# Designing a minibinder against an integron-associated effector binding protein

The target was an integron-associated effector binding protein domain-containing protein from Bacillaceae.

Target sequence: MTGEKREETFRIVGLKGKGNFADFSTEVPSLAQRIMEKIDELQAVTGPEVAIYEPKRDRDHVEGIYYVGVIVNDPLTSVPDGMTYLELNEEYAMGKGHDIENLHKDLMNWMDDQGYQRKTEAYIVETYHPMEDGGEEVVVYLPIEGA

Starting binder: MRIAALFKSGKYFVAEQDEKGRLKVREVSEEEYKRVYKESGKGMSPSAALQLFRKLNREVKKILQ

Predicted complex (target, then binder):
Amino acid sequence: MTGEKREETFRIVGLKGKGNFADFSTEVPSLAQRIMEKIDELQAVTGPEVAIYEPKRDRDHVEGIYYVGVIVNDPLTSVPDGMTYLELNEEYAMGKGHDIENLHKDLMNWMDDQGYQRKTEAYIVETYHPMEDGGEEVVVYLPIEGA
Amino acid sequence: MRIAALFKSGKYFVAEQDEKGRLKVREVSEEEYKRVYKESGKGMSPSAALQLFRKLNREVKKILQ
């Protein structure tokens, strides 16, 4: 797997979740369902669907914040009730694939090989890109600690 | 086999996803939607659940067009 170092700005509108990492298997499906039921209320021009996650930093970090939503092209001053607007700007290690778990693992190994350090104070970003054959390409962005 | 539910544009949908990722989507009653809702996406990783509901939303939008 070949990664890429990139600076990116993400403008995101989505629903916020917060809960124990252990409960994500129940909470994330509910949040994903809710955003998909509400997303047509957003009038902005939208890009890919996105999820962002607080990384689990250690065994004592038991709750995490996450968002499920869409990328938007322009800054927004307001969003539909219940949604949140965020801007993220970081240096990222970026990788693409179809198997998300292996993609994260391979991208972290690539970062280690390059000597890049994970920035655990910033959100992990996953973007989702439907393909014509009915499959989906996932792009993962892992924040890099600055020099 | 995975199961999901979605309410959109005043209509209720459920879907089953096979092991190859193909969705079979059907319009259902509110009662069936509520029953499926409780099991919708259950036991899936966060990323897998997001993929399922995104794919379901795209299919429902095709049906509604």

All structures and binding effects described here came from computation, not experiment.

## Trial 1: F7V, R54K, R58I

Binder F7 hydrogen-bonded to target E37 through its backbone. On the binder's second helix, R54 formed salt bridges with target E49 and E136, and R58 with E136. Predicted affinity decreased sharply, and no reliable complex emerged. Lysine keeps arginine's charge but has less reach and fewer hydrogen-bond donors, which may have mattered between two glutamates.

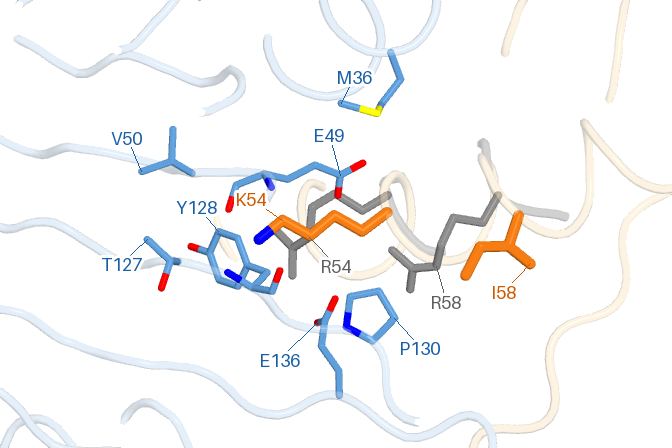
R54K and R58I overlaid on the earlier pose near target E49 and E136, with old side chains gray, new ones orange and target residues blue. Dashes in these pictures mark polar contacts in a single prediction; the text counts only contacts that most of the models share.

## Trial 2: S40T, A49L, R54D, N57Y

Binder loop residue S40 grazed target P29 and Q33. A49 rested on target P29, N57 on M36, and R54 bridged E49 and E136. The set was computed to be highly unfavorable. Its placement was uncertain, but an aspartate facing two glutamates would probably be repelled.

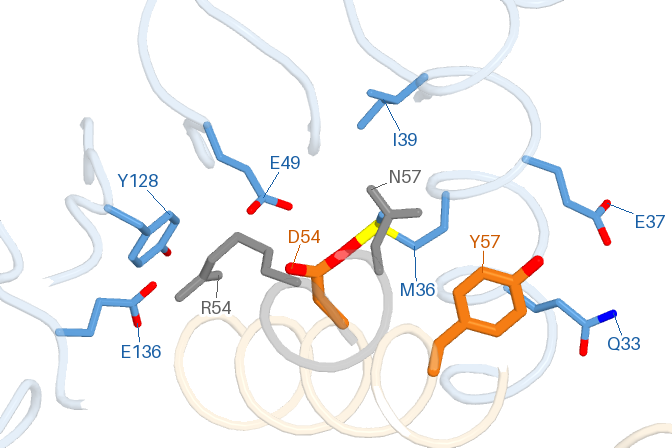
R54D and N57Y near target M36, E49 and E136.

## Trial 3: L6Y, Y33F, P46E, L50A

Binder L6 lay against target M36 and E37, and Y33 hydrogen-bonded to E37. P46 and L50 covered a nonpolar target patch including F24, V28 and V68. Computed binding went far down, leaving no trustworthy pose. Adding a charge to that patch while shrinking the leucine plausibly spoiled its packing.

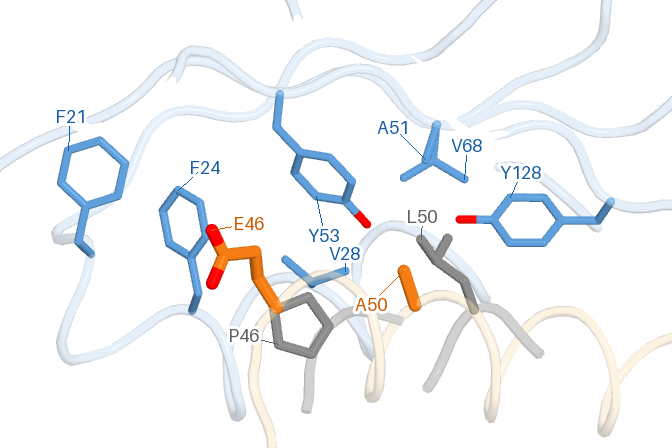
P46E and L50A near target F24, V28 and V68.

## Trial 4: F7L, Y37W, A49E

Binder F7 made its backbone bond to target E37, Y37 in the first helix leaned on target Q33, and A49 touched P29. The predicted effect was strongly negative. No convincing complex formed, although glutamate's size and charge seem ill suited to a close contact with proline.

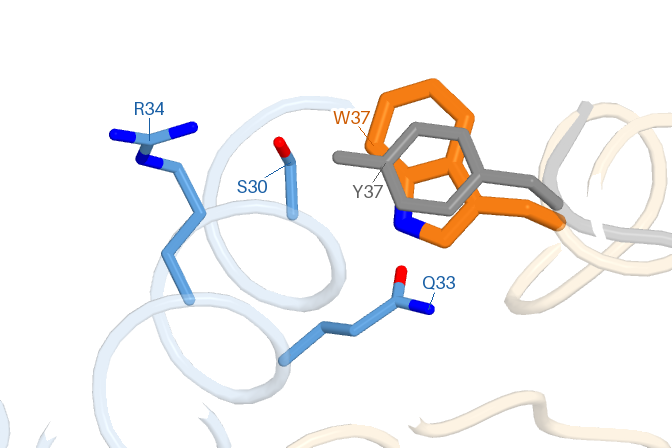
Y37W overlaid on the earlier pose near target S30, Q33 and R34.

## Trial 5: F7L, S47P, R54K, R58P

Binder S47 contacted target I100, while F7, R54 and R58 engaged the target's glutamates. These substitutions were predicted to be very damaging, and the model could not place the binder confidently. Proline cannot donate a backbone hydrogen bond, so the new prolines may have distorted the second helix.

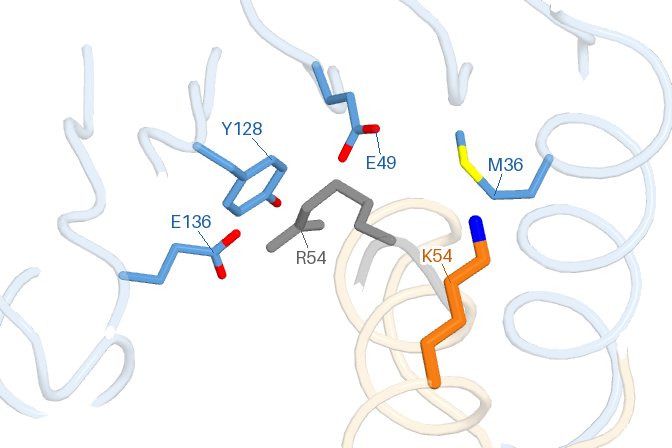
R54K overlaid on the earlier pose near target E49, Y128 and E136.

## Trial 6: F7N, M44T, S47V

Binder F7 bonded to target E37, M44 in the loop brushed S25, and S47 sat against I100. Predicted affinity decreased steeply. With no dependable pose, contacts offered no explanation.

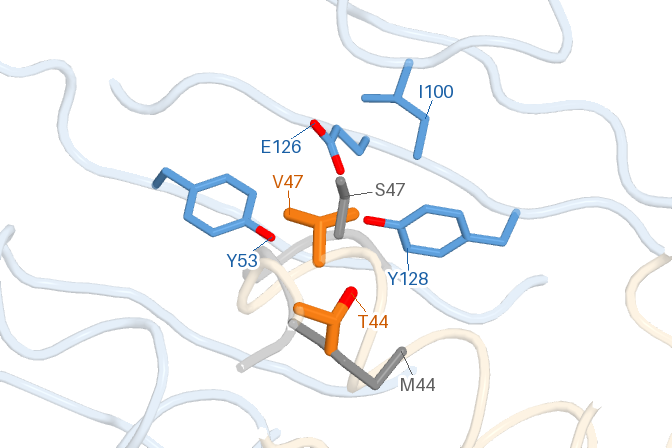
S47V and M44T overlaid on the earlier pose near target Y53, I100 and E126.

## Trial 7: A5V, F7M, L50F

The backbones of binder A5 and F7, in the first strand, bonded to target Q33 and E37. L50 nestled against target V28, A32 and V68. Computed binding went down.

The binder shifted, and F50 met target A32, I35, V68 and Y128. Binder R2 and S47 gained bonds to target E101 and E126, but V5 and M7 made no stable contact, and L6 left M36 and E37. The bulkier ring may have helped displace the strand.

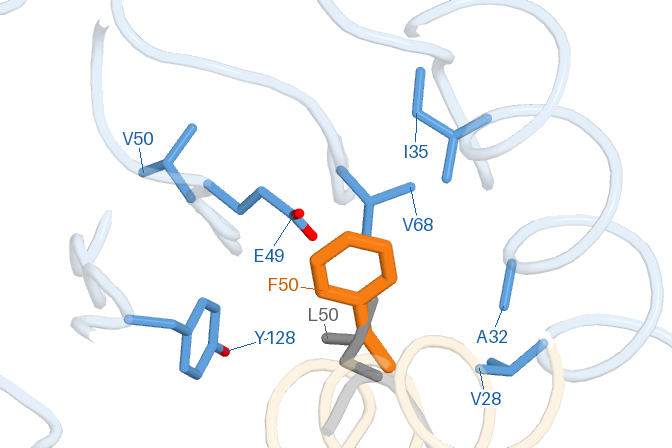
L50F near target A32, I35, V68 and Y128.

## Trial 8: M44F, A49V, Q51L, F53Y

Binder M44 and Q51 only skimmed target S25 and E136, respectively. A49 touched target P29, and F53 covered P29, A32 and Q33. The combination was computed to be markedly unfavorable. No credible pose was found, so the cause remained unclear.

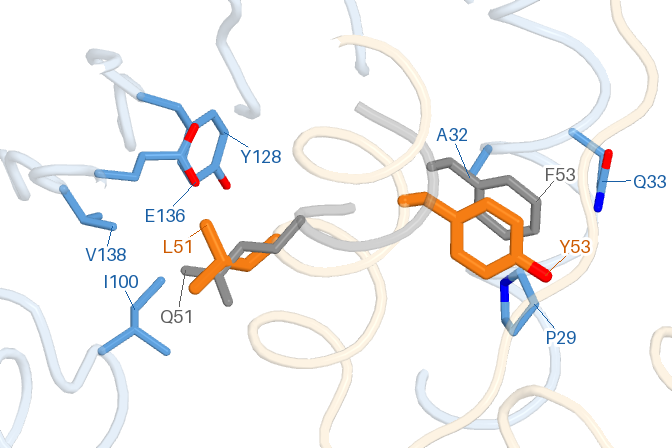
F53Y and Q51L near target P29, A32, Q33 and E136.

## Trial 9: F7R, Y37F, N57L

Binder F7 offered target E37 a backbone bond, Y37 lay on Q33, and N57 on M36. Predicted affinity increased greatly, and this variant replaced the starting binder as the best design so far.

In a shifted pose, R7 formed a salt bridge with target E37 and a backbone bond to Q33. F37 settled on target T26 and S30, while L57 stayed on M36. Binder R2 paired with target E101, and the S40 and G41 backbones bonded to T26 and S25. Binder A5 lost its bond, and L6 its packing. Pairing arginine with glutamate, and leucine with nonpolar methionine, probably helped, but no substitution was tested alone.

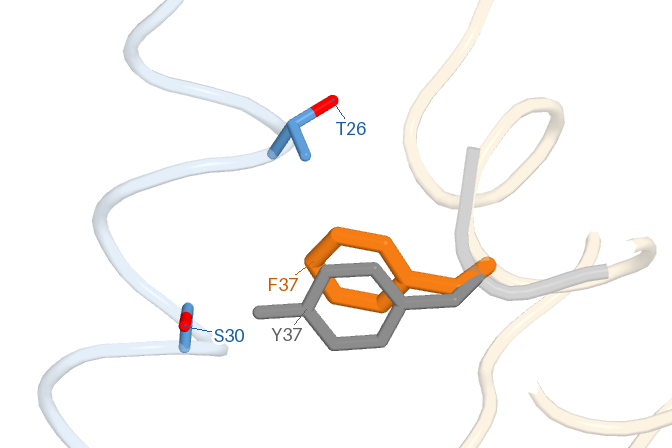
Y37F near target T26 and S30, with the old binder overlaid on the new pose.

## Trial 10: S40Q, P46F, F53M, R54L

In the new best design, binder S40 bonded to target T26, P46 touched target F24 and Y53, F53 covered P29, A32 and Q33, and R54 bridged E49 and E136. The predicted effect was decidedly negative, by a wide margin.

The binder moved. F46 additionally reached target V28 and Y66, M53 lay on V28, P29 and A32, and L54 on A32 and Y128. Q40 lost the T26 bond. The added nonpolar contact apparently could not repay the lost hydrogen bonds and salt bridges.

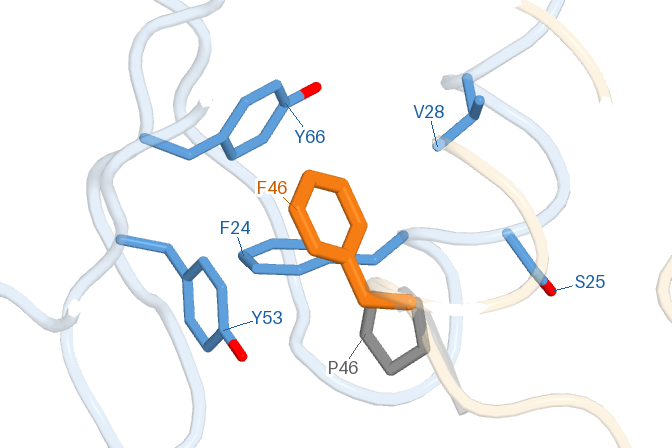
P46F near target F24, V28, Y53 and Y66.

## Trial 11: F37Q, S40A, A49N, F53N

All four binder residues faced one target helix: F37 at T26 and S30, S40 at T26, A49 at S25, and F53 around A32. Computed binding went down drastically, with no reliable placement. Exchanging two aromatic rings for polar amides probably removed useful packing.

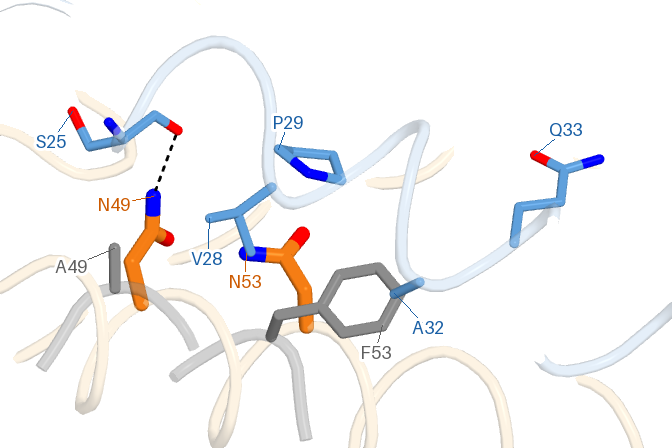
F53N and A49N near target S25, P29, A32 and Q33.

## Trial 12: S40Y, G41P, S45D, A48Q

Binder S40 and G41 made backbone bonds to target T26 and S25. S45 grazed target S25 and E101, and A48 rested on E101. The set was predicted to be damaging.

Q48 gained a hydrogen bond to target E101, and P41 touched S25 and T26, but both loop backbone bonds vanished, as did binder S47's bond to target H104. The loop may have needed glycine's flexibility.

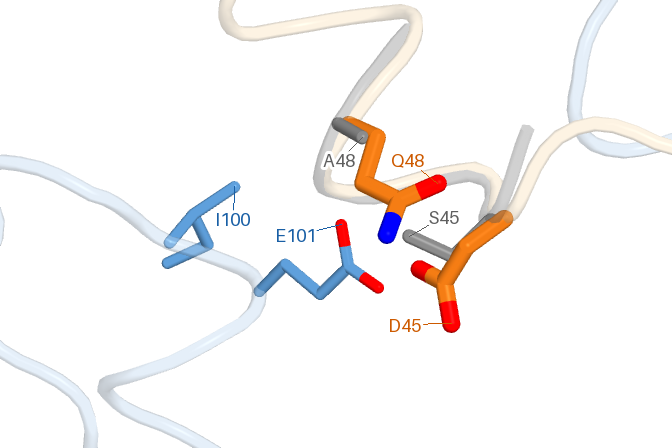
A48Q and S45D near target I100 and E101.

## Trial 13: R7Y, S47D, L57P

Binder R7 paired with target E37, S47 hydrogen-bonded to H104 and E126, and L57 lay on M36. Predicted affinity decreased heavily, and no pose was convincing. Likely liabilities were the lost positive charge, an aspartate beside target E126 and a proline within the helix.

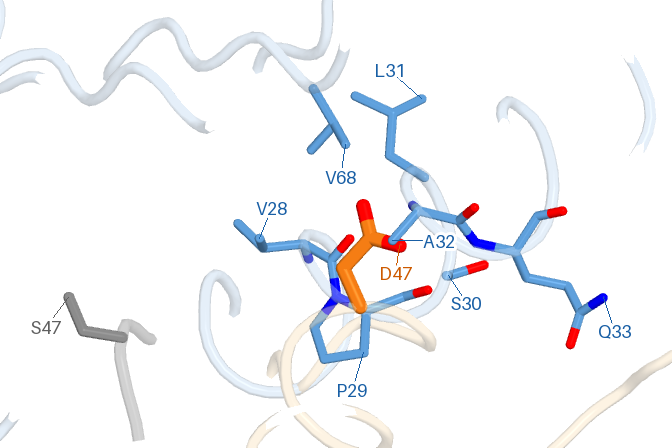
S47D overlaid on the earlier pose, with target V28, P29, A32 and V68.

## Trial 14: L6I, L50I, R54H

Binder L6 only brushed target Q33, L50 contacted V28 and Y128, and R54 bridged E49 and E136. The variant was computed to be strongly unfavorable.

I6 reached target M36, and I50 added A32 and V68. H54 hydrogen-bonded to target E49 but formed neither salt bridge. Histidine, shorter and mostly neutral, was probably a poor match for this acidic site.

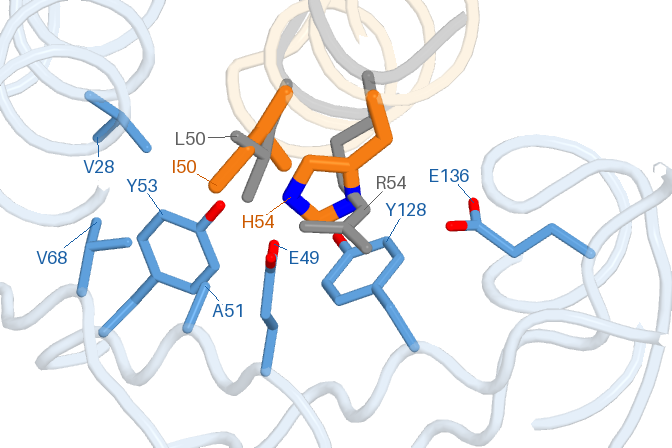
L50I and R54H near target V28, E49, Y128 and E136.

## Trial 15: R2K, P46V, S47G, R58Y

Binder R2 and R58 formed salt bridges with target E101 and E136, respectively. P46 touched target F24 and Y53, and S47 bonded to H104 and E126. Computed binding went down a long way.

The pose shifted: K2 and Y58 made no lasting contact, V46 moved to target V28, and G47 scarcely met the target. Binder A5 and L6 regained contacts, but F37 and S40 left target T26. Losing several polar anchors together probably let the binder slide.

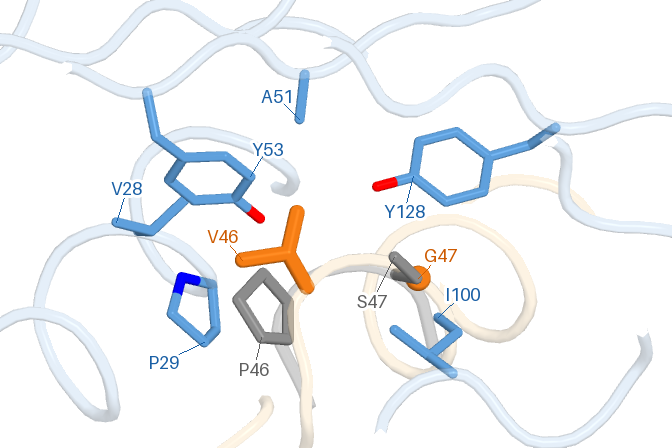
P46V and S47G near target V28, Y53 and I100, with the old binder overlaid on the new pose.

## Trial 16: A4S, S45T, F53W, R58L

Binder A4 had no stable target contact, and S45 grazed target S25 and E101. F53 covered target P29, A32 and Q33, while R58 bonded to the G134 backbone and paired with E136. These substitutions were predicted to be advantageous and were kept.

S4 and T45 made no new contacts. W53 retained its partners and added target M36, while L58 lay against G135 and E136. The larger ring may have supplied the gain, though it was not isolated. Position 58 evidently could do without its salt bridge in this combination.

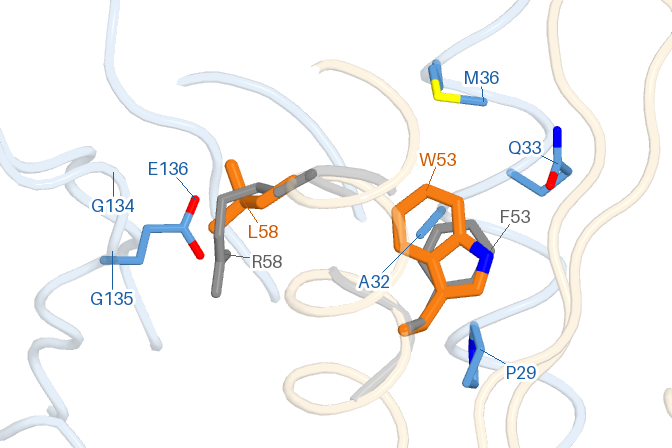
F53W and R58L near target P29, A32, Q33, M36, G135 and E136.

## The final design

The best design overall combined F7R, Y37F and N57L with A4S, S45T, F53W and R58L. Its interface was modelled confidently, with predicted affinity far above the starting binder's.

Final binder: MRISALRKSGKYFVAEQDEKGRLKVREVSEEEYKRVFKESGKGMTPSAALQLWRKLLLEVKKILQ

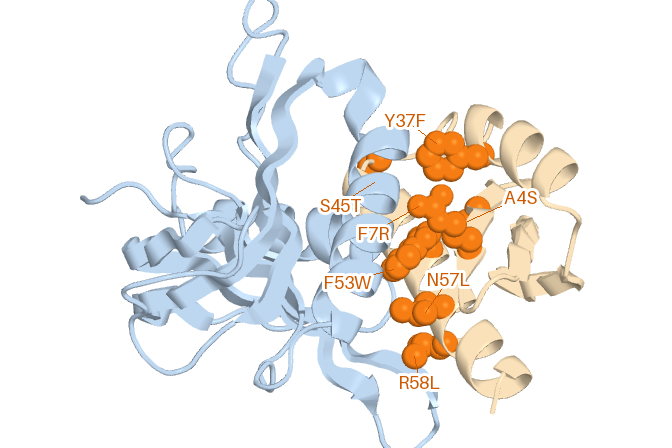
The final complex, with the target pale blue, the binder pale orange and side chains that differ from the start as orange spheres.

## What this target wants from a binder

The predictions favored a nonpolar core on the binder's second helix: P46 against target F24 and Y53, L50 against V28 and Y128, W53 across P29, A32, Q33 and M36, and L57 on M36. Binder F37 extended the packing to target T26 and S30, and leucine was accommodated at position 58.

Around this core, they favored positive side chains facing target acids: R2 with E101, R7 with E37, K8 with D40, and R54 with E49 and E136. Small residues suited the close contacts, with binder S40 and G41 bonding through their backbones to target T26 and S25, S47 bonding to H104 and E126, and A49 resting on S25.

Every variant that replaced binder R54, S47, P46, A49 or L50 had lower predicted affinity, as did those adding acidic residues or prolines to the second helix. Because substitutions always came in groups, these are patterns to avoid rather than proven effects of single residues.